Biochemist: How does a small helical protein grip a site where exposed hydrocarbon side chains lie among acidic groups and cysteine-bearing loops? The target is the arsenical resistance operon trans-acting repressor ArsD, from Eubacteriaceae.

Target sequence: MSKVEIFDPAMCCSTGVCGPGVDPELLRMATMVSNLVKLHKDVIRHNLSEEPQVYVDNAEVNTVLLNEGADSLPITLVDGEVYRKGSYPSNEELMEWTGTDRSEMAMAMLQEKLSKSSCCCGGDKGGDGGCCG

Starting 63-residue minibinder: NNHFYKYKKKKYRKKIKSFARKIKKYYYEAKKSPKNNKEYSKKIKLYIILFIEIIIQFIKILQ

Computed backbone of the complex, before any changes:
Amino acid sequence: MSKVEIFDPAMCCSTGVCGPGVDPELLRMATMVSNLVKLHKDVIRHNLSEEPQVYVDNAEVNTVLLNEGADSLPITLVDGEVYRKGSYPSNEELMEWTGTDRSEMAMAMLQEKLSKSSCCCGGDKGGDGGCCG
Amino acid sequence: NNHFYKYKKKKYRKKIKSFARKIKKYYYEAKKSPKNNKEYSKKIKLYIILFIEIIIQFIKILQ
């Protein structure tokens, strides 16, 4: 399970709701990171306006910033190595790097929808009788 | 809208002041010795890069 760190650019908010419009890419990132945190995955977002020292003190990030400027943001590190610059990772990349299965993610997203049930086998003790398969 | 923008302006104004103070501090630290100059010159460059980005975002809010 790898540690994923996302170094956001300067922005008014990380959720994608900034003023009159919604940025779908930022909303996607906020949703995905929230889901990964719920699954106890090691994923962290840093905000430039809140945590500038983190950008300055990280050797990989500061090297990219010195060589390429702030246009290199966002920067994504996986276990301290730069895996993506200038754009956010895909949901697939995030799941792959955090060691998150599609079934694990789907189960987390479906938990609140499975309140009506003749089937209750997810995540339960093995060997219980009467659950569907 | 007006309330959202007023809050954001105040927040960014504080951040700009904080960045300026940090750059000023590093500038004075860099002058203390050749070792400090090497160390803090890199930090100054980094903070200037980040400071410009904060200012650009603030200008966008003003528009």

Structural biologist: The binder's second helix lies against target L48, P52, V56, L65, L66 and A70, while its first reaches target C12, S49 and E50. All structures and effects here are computed, and none has been checked by experiment.

Biochemist: What does the first round, K42M/K43V/Y47W/L50W, do to the binder?

Structural biologist: It is predicted to be strongly deleterious. In the parent sequence, these second-helix residues cover target L66, V56, P52 and L48. The variant has no reliable placement, so crowding by two tryptophans is only a guess.

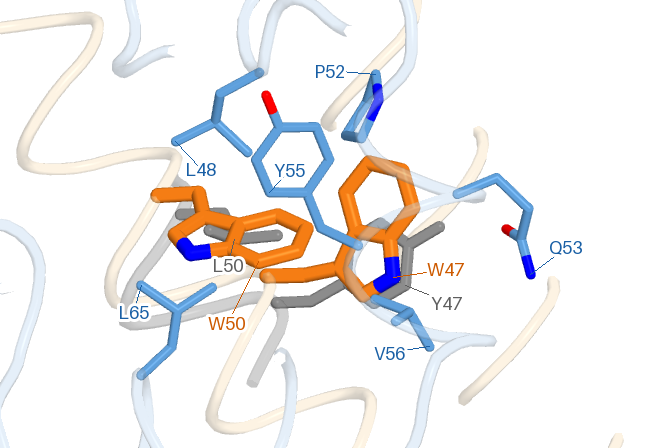
L50W and Y47W near target L48, P52 and V56, with old side chains gray, new ones orange and target residues blue. Dashes in these pictures mark polar contacts in a single prediction; the text goes by what most predictions agree on, which may be fewer bonds.

Biochemist: And R13K/I54F/Q57M?

Structural biologist: This is predicted to be beneficial and becomes the parent sequence. M57 keeps glutamine's contacts with target A10 and M11, and may suit these nonpolar neighbors better. F54 retains target S49 but loses L48, and position 13 stays off the interface. Binder Y47 and L50 gain target Q53 and Y55 respectively, though two first-helix hydrogen bonds disappear.

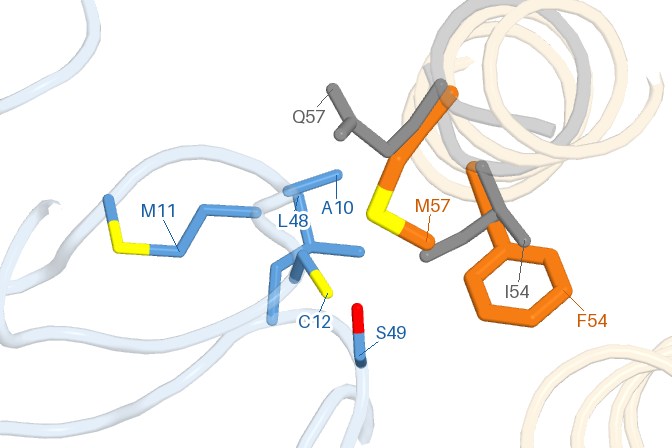
Q57M and I54F beside target A10, M11, L48 and S49.

Biochemist: What about S18L/M57R?

Structural biologist: The pair is predicted to be deleterious. Arginine keeps target A10 but loses M11, while first-helix position 18 makes no lasting contact either way. The lost packing might matter, but neither swap is tested alone.

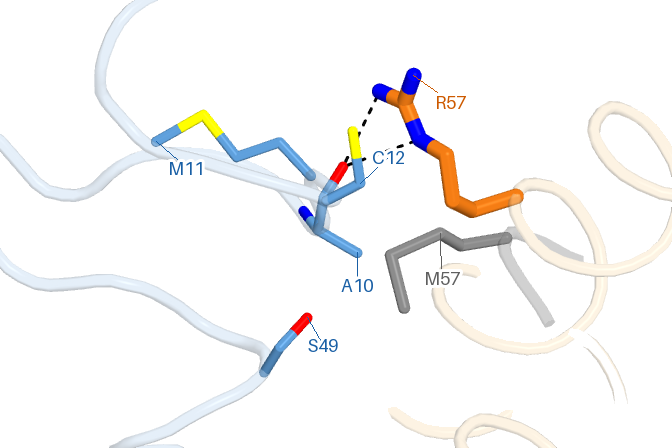
M57R near target A10 and M11.

Biochemist: How does Y12F/E53D/M57R fare?

Structural biologist: The predicted effect is deleterious. The shorter D53 hydrogen-bonds to the backbone of target A10 but no longer reaches L48. R57 trades target M11 for P9, and F12 loses tyrosine's faint touch on target M11 and C12. The new bond may not repay the lost packing.

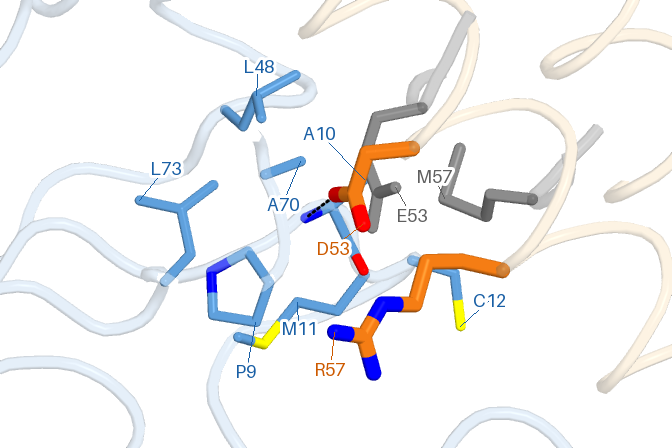
E53D and M57R among target P9, A10, L48 and A70.

Biochemist: Y26Q/K42L?

Structural biologist: Together they are predicted to be strongly deleterious. In the parent sequence, first-helix Y26 hydrogen-bonds to target Q53, and K42 rests on target L66. Leucine might seem a natural partner there, but the variant's position is too uncertain to show what changes.

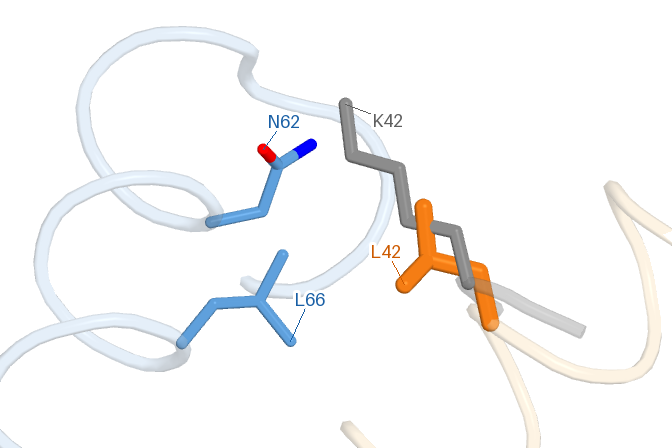
K42L near target N62 and L66.

Biochemist: What happens with K15P/K22L/L50I/E53Q?

Structural biologist: That set is predicted to be highly deleterious, with no dependable docking. It removes K15's salt bridge to target E50 and alters both residues lying on target L48; K22 only grazes target Q53. Proline could also disrupt the first helix, since it lacks a backbone amide hydrogen.

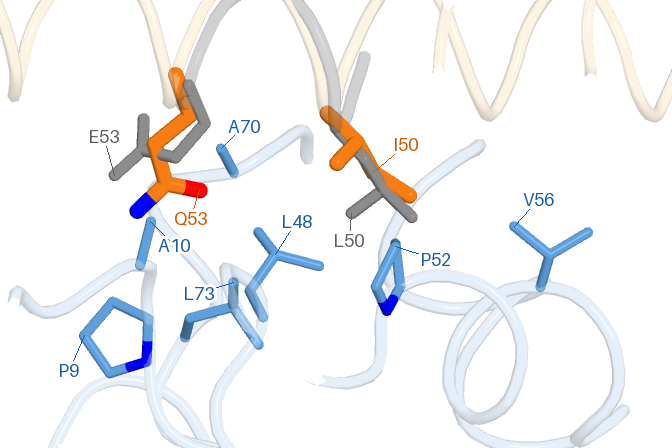
L50I and E53Q around target L48, P52 and A70.

Biochemist: And Y5W/L46W/L50Y?

Structural biologist: This too is predicted to be strongly deleterious. Y5 is peripheral, but L46 nestles among target V56, N62, L65 and L66, and L50 meets target L48, P52 and Y55. Large rings may not fit there, though no trustworthy complex emerges to confirm it.

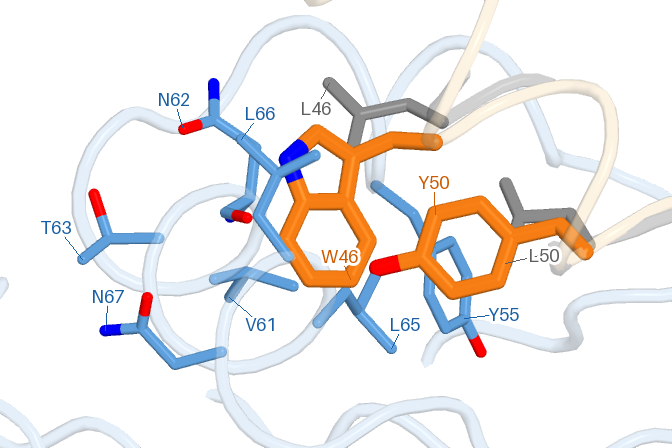
L50Y and L46W, laid onto the parent sequence's pose, near target Y55, N62, L65 and L66.

Biochemist: What of Y5F/F19Y/Y47Q/I49S?

Structural biologist: A large deleterious effect is predicted, and the binder's placement is unresolved. In the parent sequence, F19 and Y47 share target P52, while I49 covers target G69 and A70. Making all three more polar plausibly weakens hydrophobic packing.

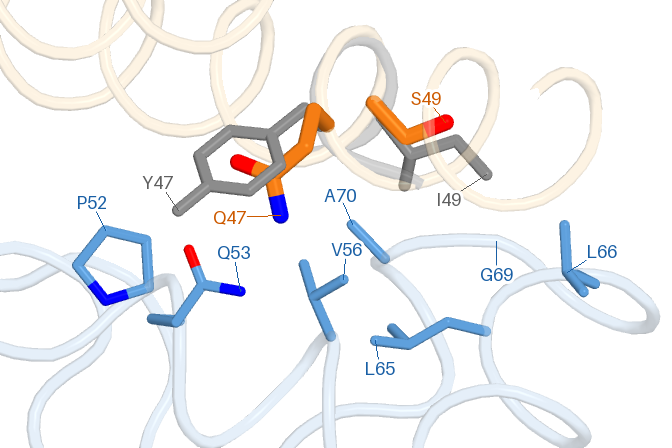
Y47Q and I49S, overlaid on the parent sequence's pose, near target P52, V56, G69 and A70.

Biochemist: K8L/E29L?

Structural biologist: These swaps are predicted to be beneficial, and both are carried forward. Position 8 gives up target C12, and neither first-helix leucine holds a steady contact. Binder K43 gains a salt bridge to target D57 and binder E53 reaches target A10, while hydrogen bonds to target Q53 vanish. The contacts offer no clear explanation.

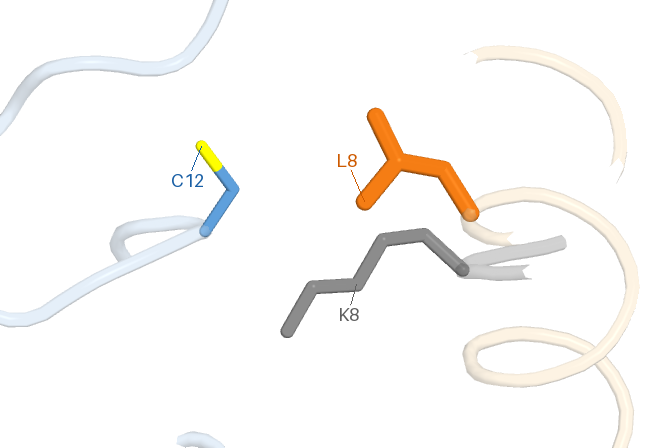
K8L beside target C12.

Biochemist: How about K15S/M57R?

Structural biologist: The combination is predicted to be deleterious. Serine is short and uncharged, and loses K15's salt bridge to target E50 and hydrogen bond to the backbone of target S49. R57 again drops target M11. Either loss could contribute.

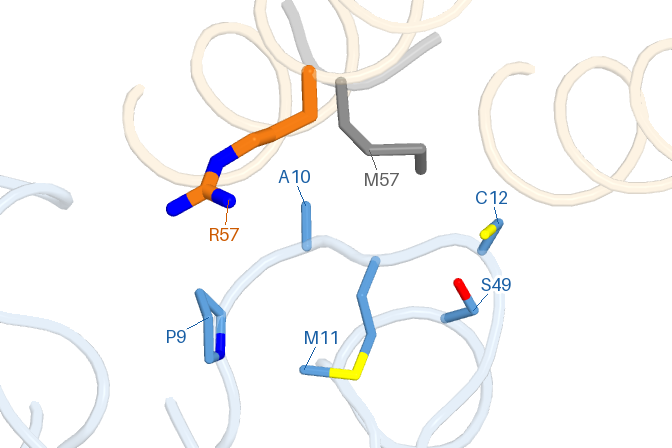
M57R alongside target P9, A10 and M11.

Biochemist: And F4M/Y12D/F19H/F54N?

Structural biologist: They are predicted to be severely deleterious, leaving no credible arrangement. Four aromatic residues are replaced, including F19 on target P52 and F54 on target S49. F4 and Y12 make little contact beforehand, but an aspartate could be unwelcome near this acidic site.

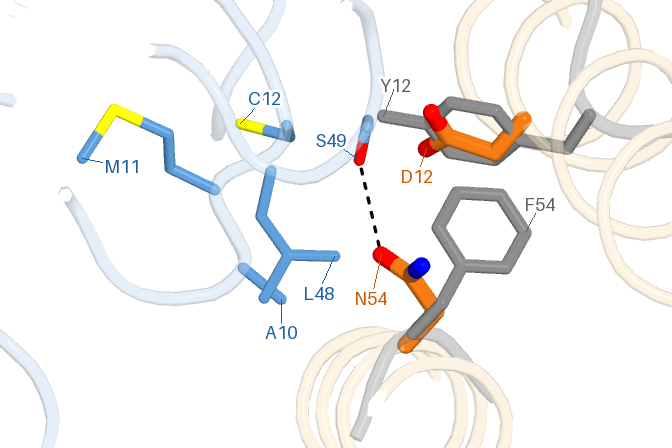
F54N and Y12D near target M11, C12 and S49.

Biochemist: What does F4L/F19D/E53S give?

Structural biologist: The prediction is strongly deleterious, again without a settled complex. Aspartate puts a charge where a ring covers target P52, and serine may be too short to replace E53 against target A10 and A70.

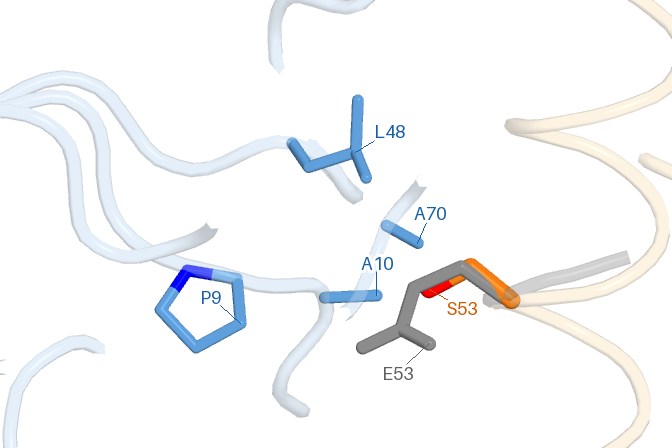
E53S near target A10 and A70.

Biochemist: L8R/Y12F/K45R/L46I?

Structural biologist: This round is predicted to be strongly deleterious. R8 reaches target C12, R45 keeps target L66, and F12 loses a slight touch on target M11. However, I46 loses target L65, and binder E53 leaves target A10. Isoleucine branches closer to the backbone than leucine and may fit less well.

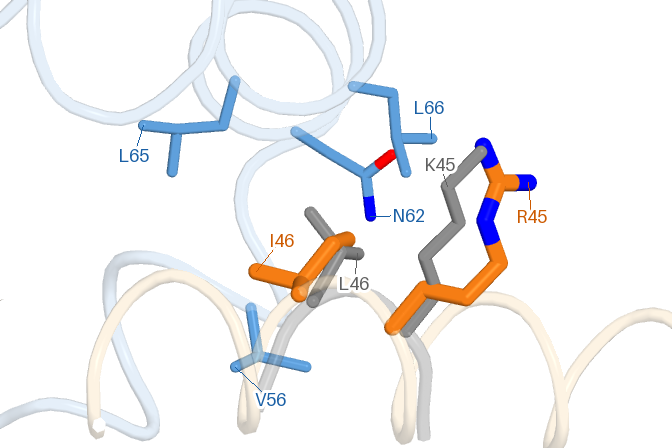
L46I and K45R against target V56, N62, L65 and L66.

Biochemist: And L8Y/L46I/I49V?

Structural biologist: That is also predicted to be highly deleterious. Y8 touches target C12, and V49 exchanges target L66 for G69. Once more, I46 misses target L65 and binder E53 loses target A10. The repetition casts suspicion on isoleucine, but both rounds also replace L8.

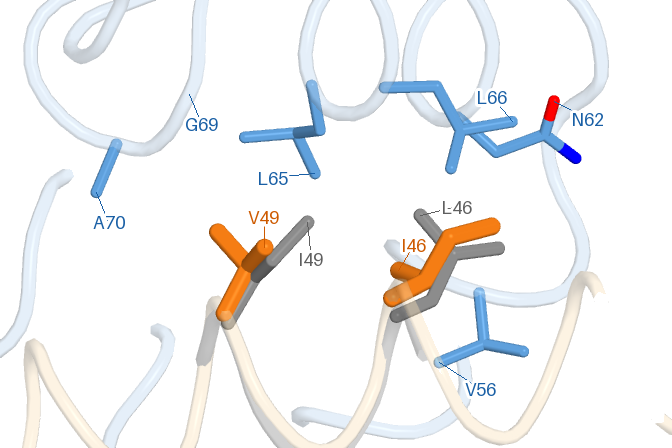
L46I and I49V near target L65, L66, G69 and A70.

Biochemist: What about I44V/I49L/M57R/F58W?

Structural biologist: The set is predicted to be beneficial and gives the new parent sequence. Where F58 has no stable contact, tryptophan lies on target M11 and C12 and hydrogen-bonds to target S49. L49 trades target L66 for L65 and G69, R57 meets target P9 and A10, and position 44 stays clear. Tryptophan may supply the M11 packing that arginine gives up, and L49 covers target L65 as L46 releases it, but no swap earns the credit alone.

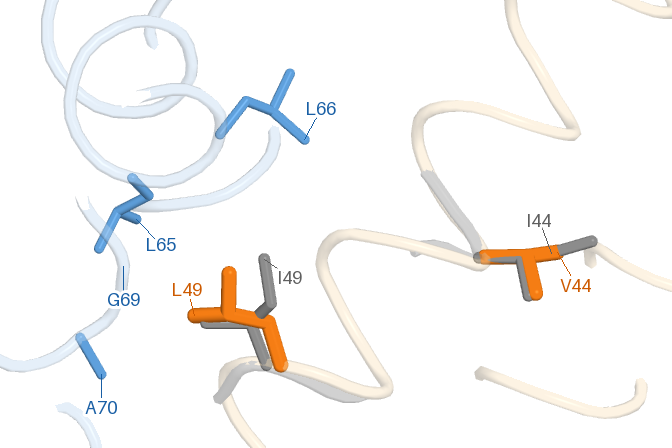
I49L and I44V, shown with target L65, L66, G69 and A70.

Biochemist: Y12F/K15S/I56R?

Structural biologist: These are predicted to be deleterious. Positions 12 and 56 have no regular contact before or after. S15 forfeits the salt bridge to target E50, as it does in the earlier round, and W58 loses its hydrogen bond to target S49. Both polar links may matter.

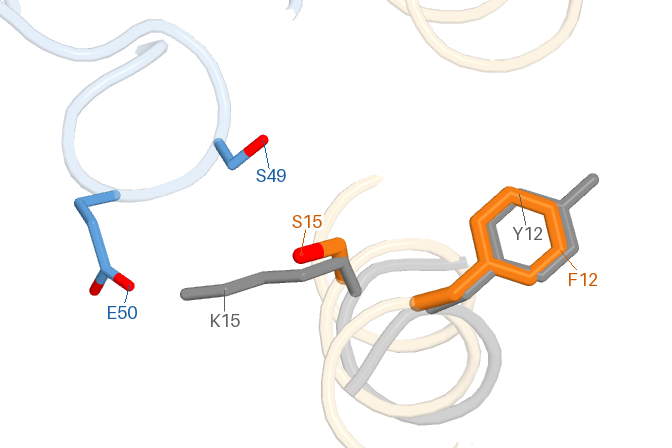
K15S and Y12F near target S49 and E50.

Biochemist: How does K11M/K45G/E53N/R57E come out?

Structural biologist: It is predicted to be strongly deleterious. M11 on the binder loses lysine's bonds to target E50 and the backbone of target C12. N53 loses target L48, E57 loses target P9, and glycine, which brushes nothing where K45 grazes target L66, may loosen the helix. Shedding positive charge probably suits this acidic surface poorly.

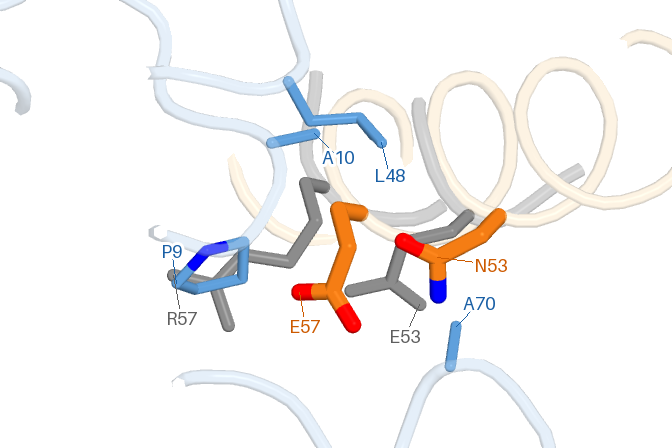
E53N and R57E among target P9, A10, L48 and A70.

Biochemist: And K43L/L46M/F54I?

Structural biologist: The predicted effect is severely deleterious, and the variant cannot be placed reliably. Leucine cannot keep K43's salt bridge to target D57. The other swaps reshape side chains lying on target V56, N62 and L66, and on target A10 and S49, so the cause remains open.

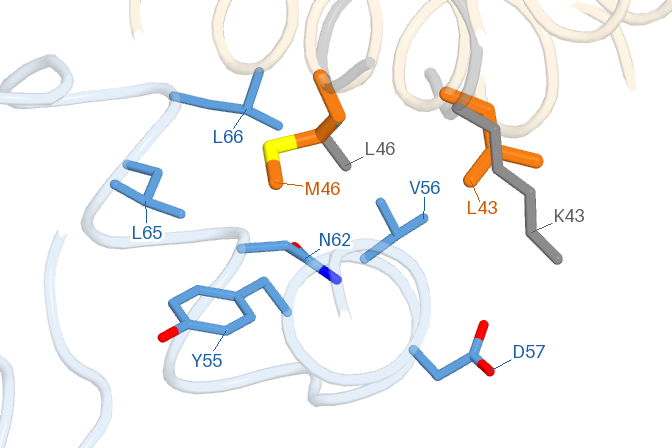
L46M and K43L near target V56, D57, N62 and L66.

Biochemist: Which design is best overall?

Structural biologist: The one carrying K8L/R13K/E29L/I44V/I49L/I54F/Q57R/F58W. It is predicted to be far better than the start, with a confidently modelled interface.

Its sequence: NNHFYKYLKKKYKKKIKSFARKIKKYYYLAKKSPKNNKEYSKKVKLYILLFIEFIIRWIKILQ

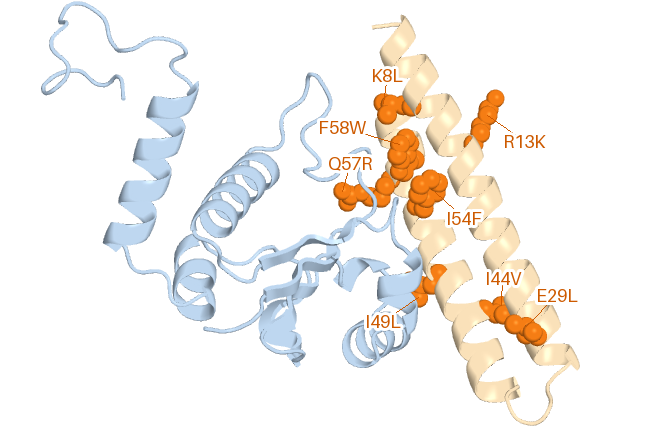
The whole final complex, with the target pale blue, the binder pale orange and side chains that differ from the start as orange spheres.

Biochemist: So what does this target want?

Structural biologist: The predictions favor a hydrophobic second-helix face, with leucines at 46, 49 and 50 covering target L48, V56, L65 and L66. They favor rings at binder 19 and 47 over target P52, and F54 and W58 by target S49 and the A10 to C12 loop. Binder lysines 11 and 15 pair with target E50, and lysine 43 with target D57. Long side chains at binder 42, 53 and 57 add packing, although E53 sits near the like-charged target D71, and R57 appears in a beneficial round only with W58 and its companion swaps.

The predictions disfavor bulky rings or isoleucine at 46 and 50, polar replacements at 19, shorter residues at 53, and removing those lysines. Every round combines swaps, so these are inferred preferences, and real binding remains unknown.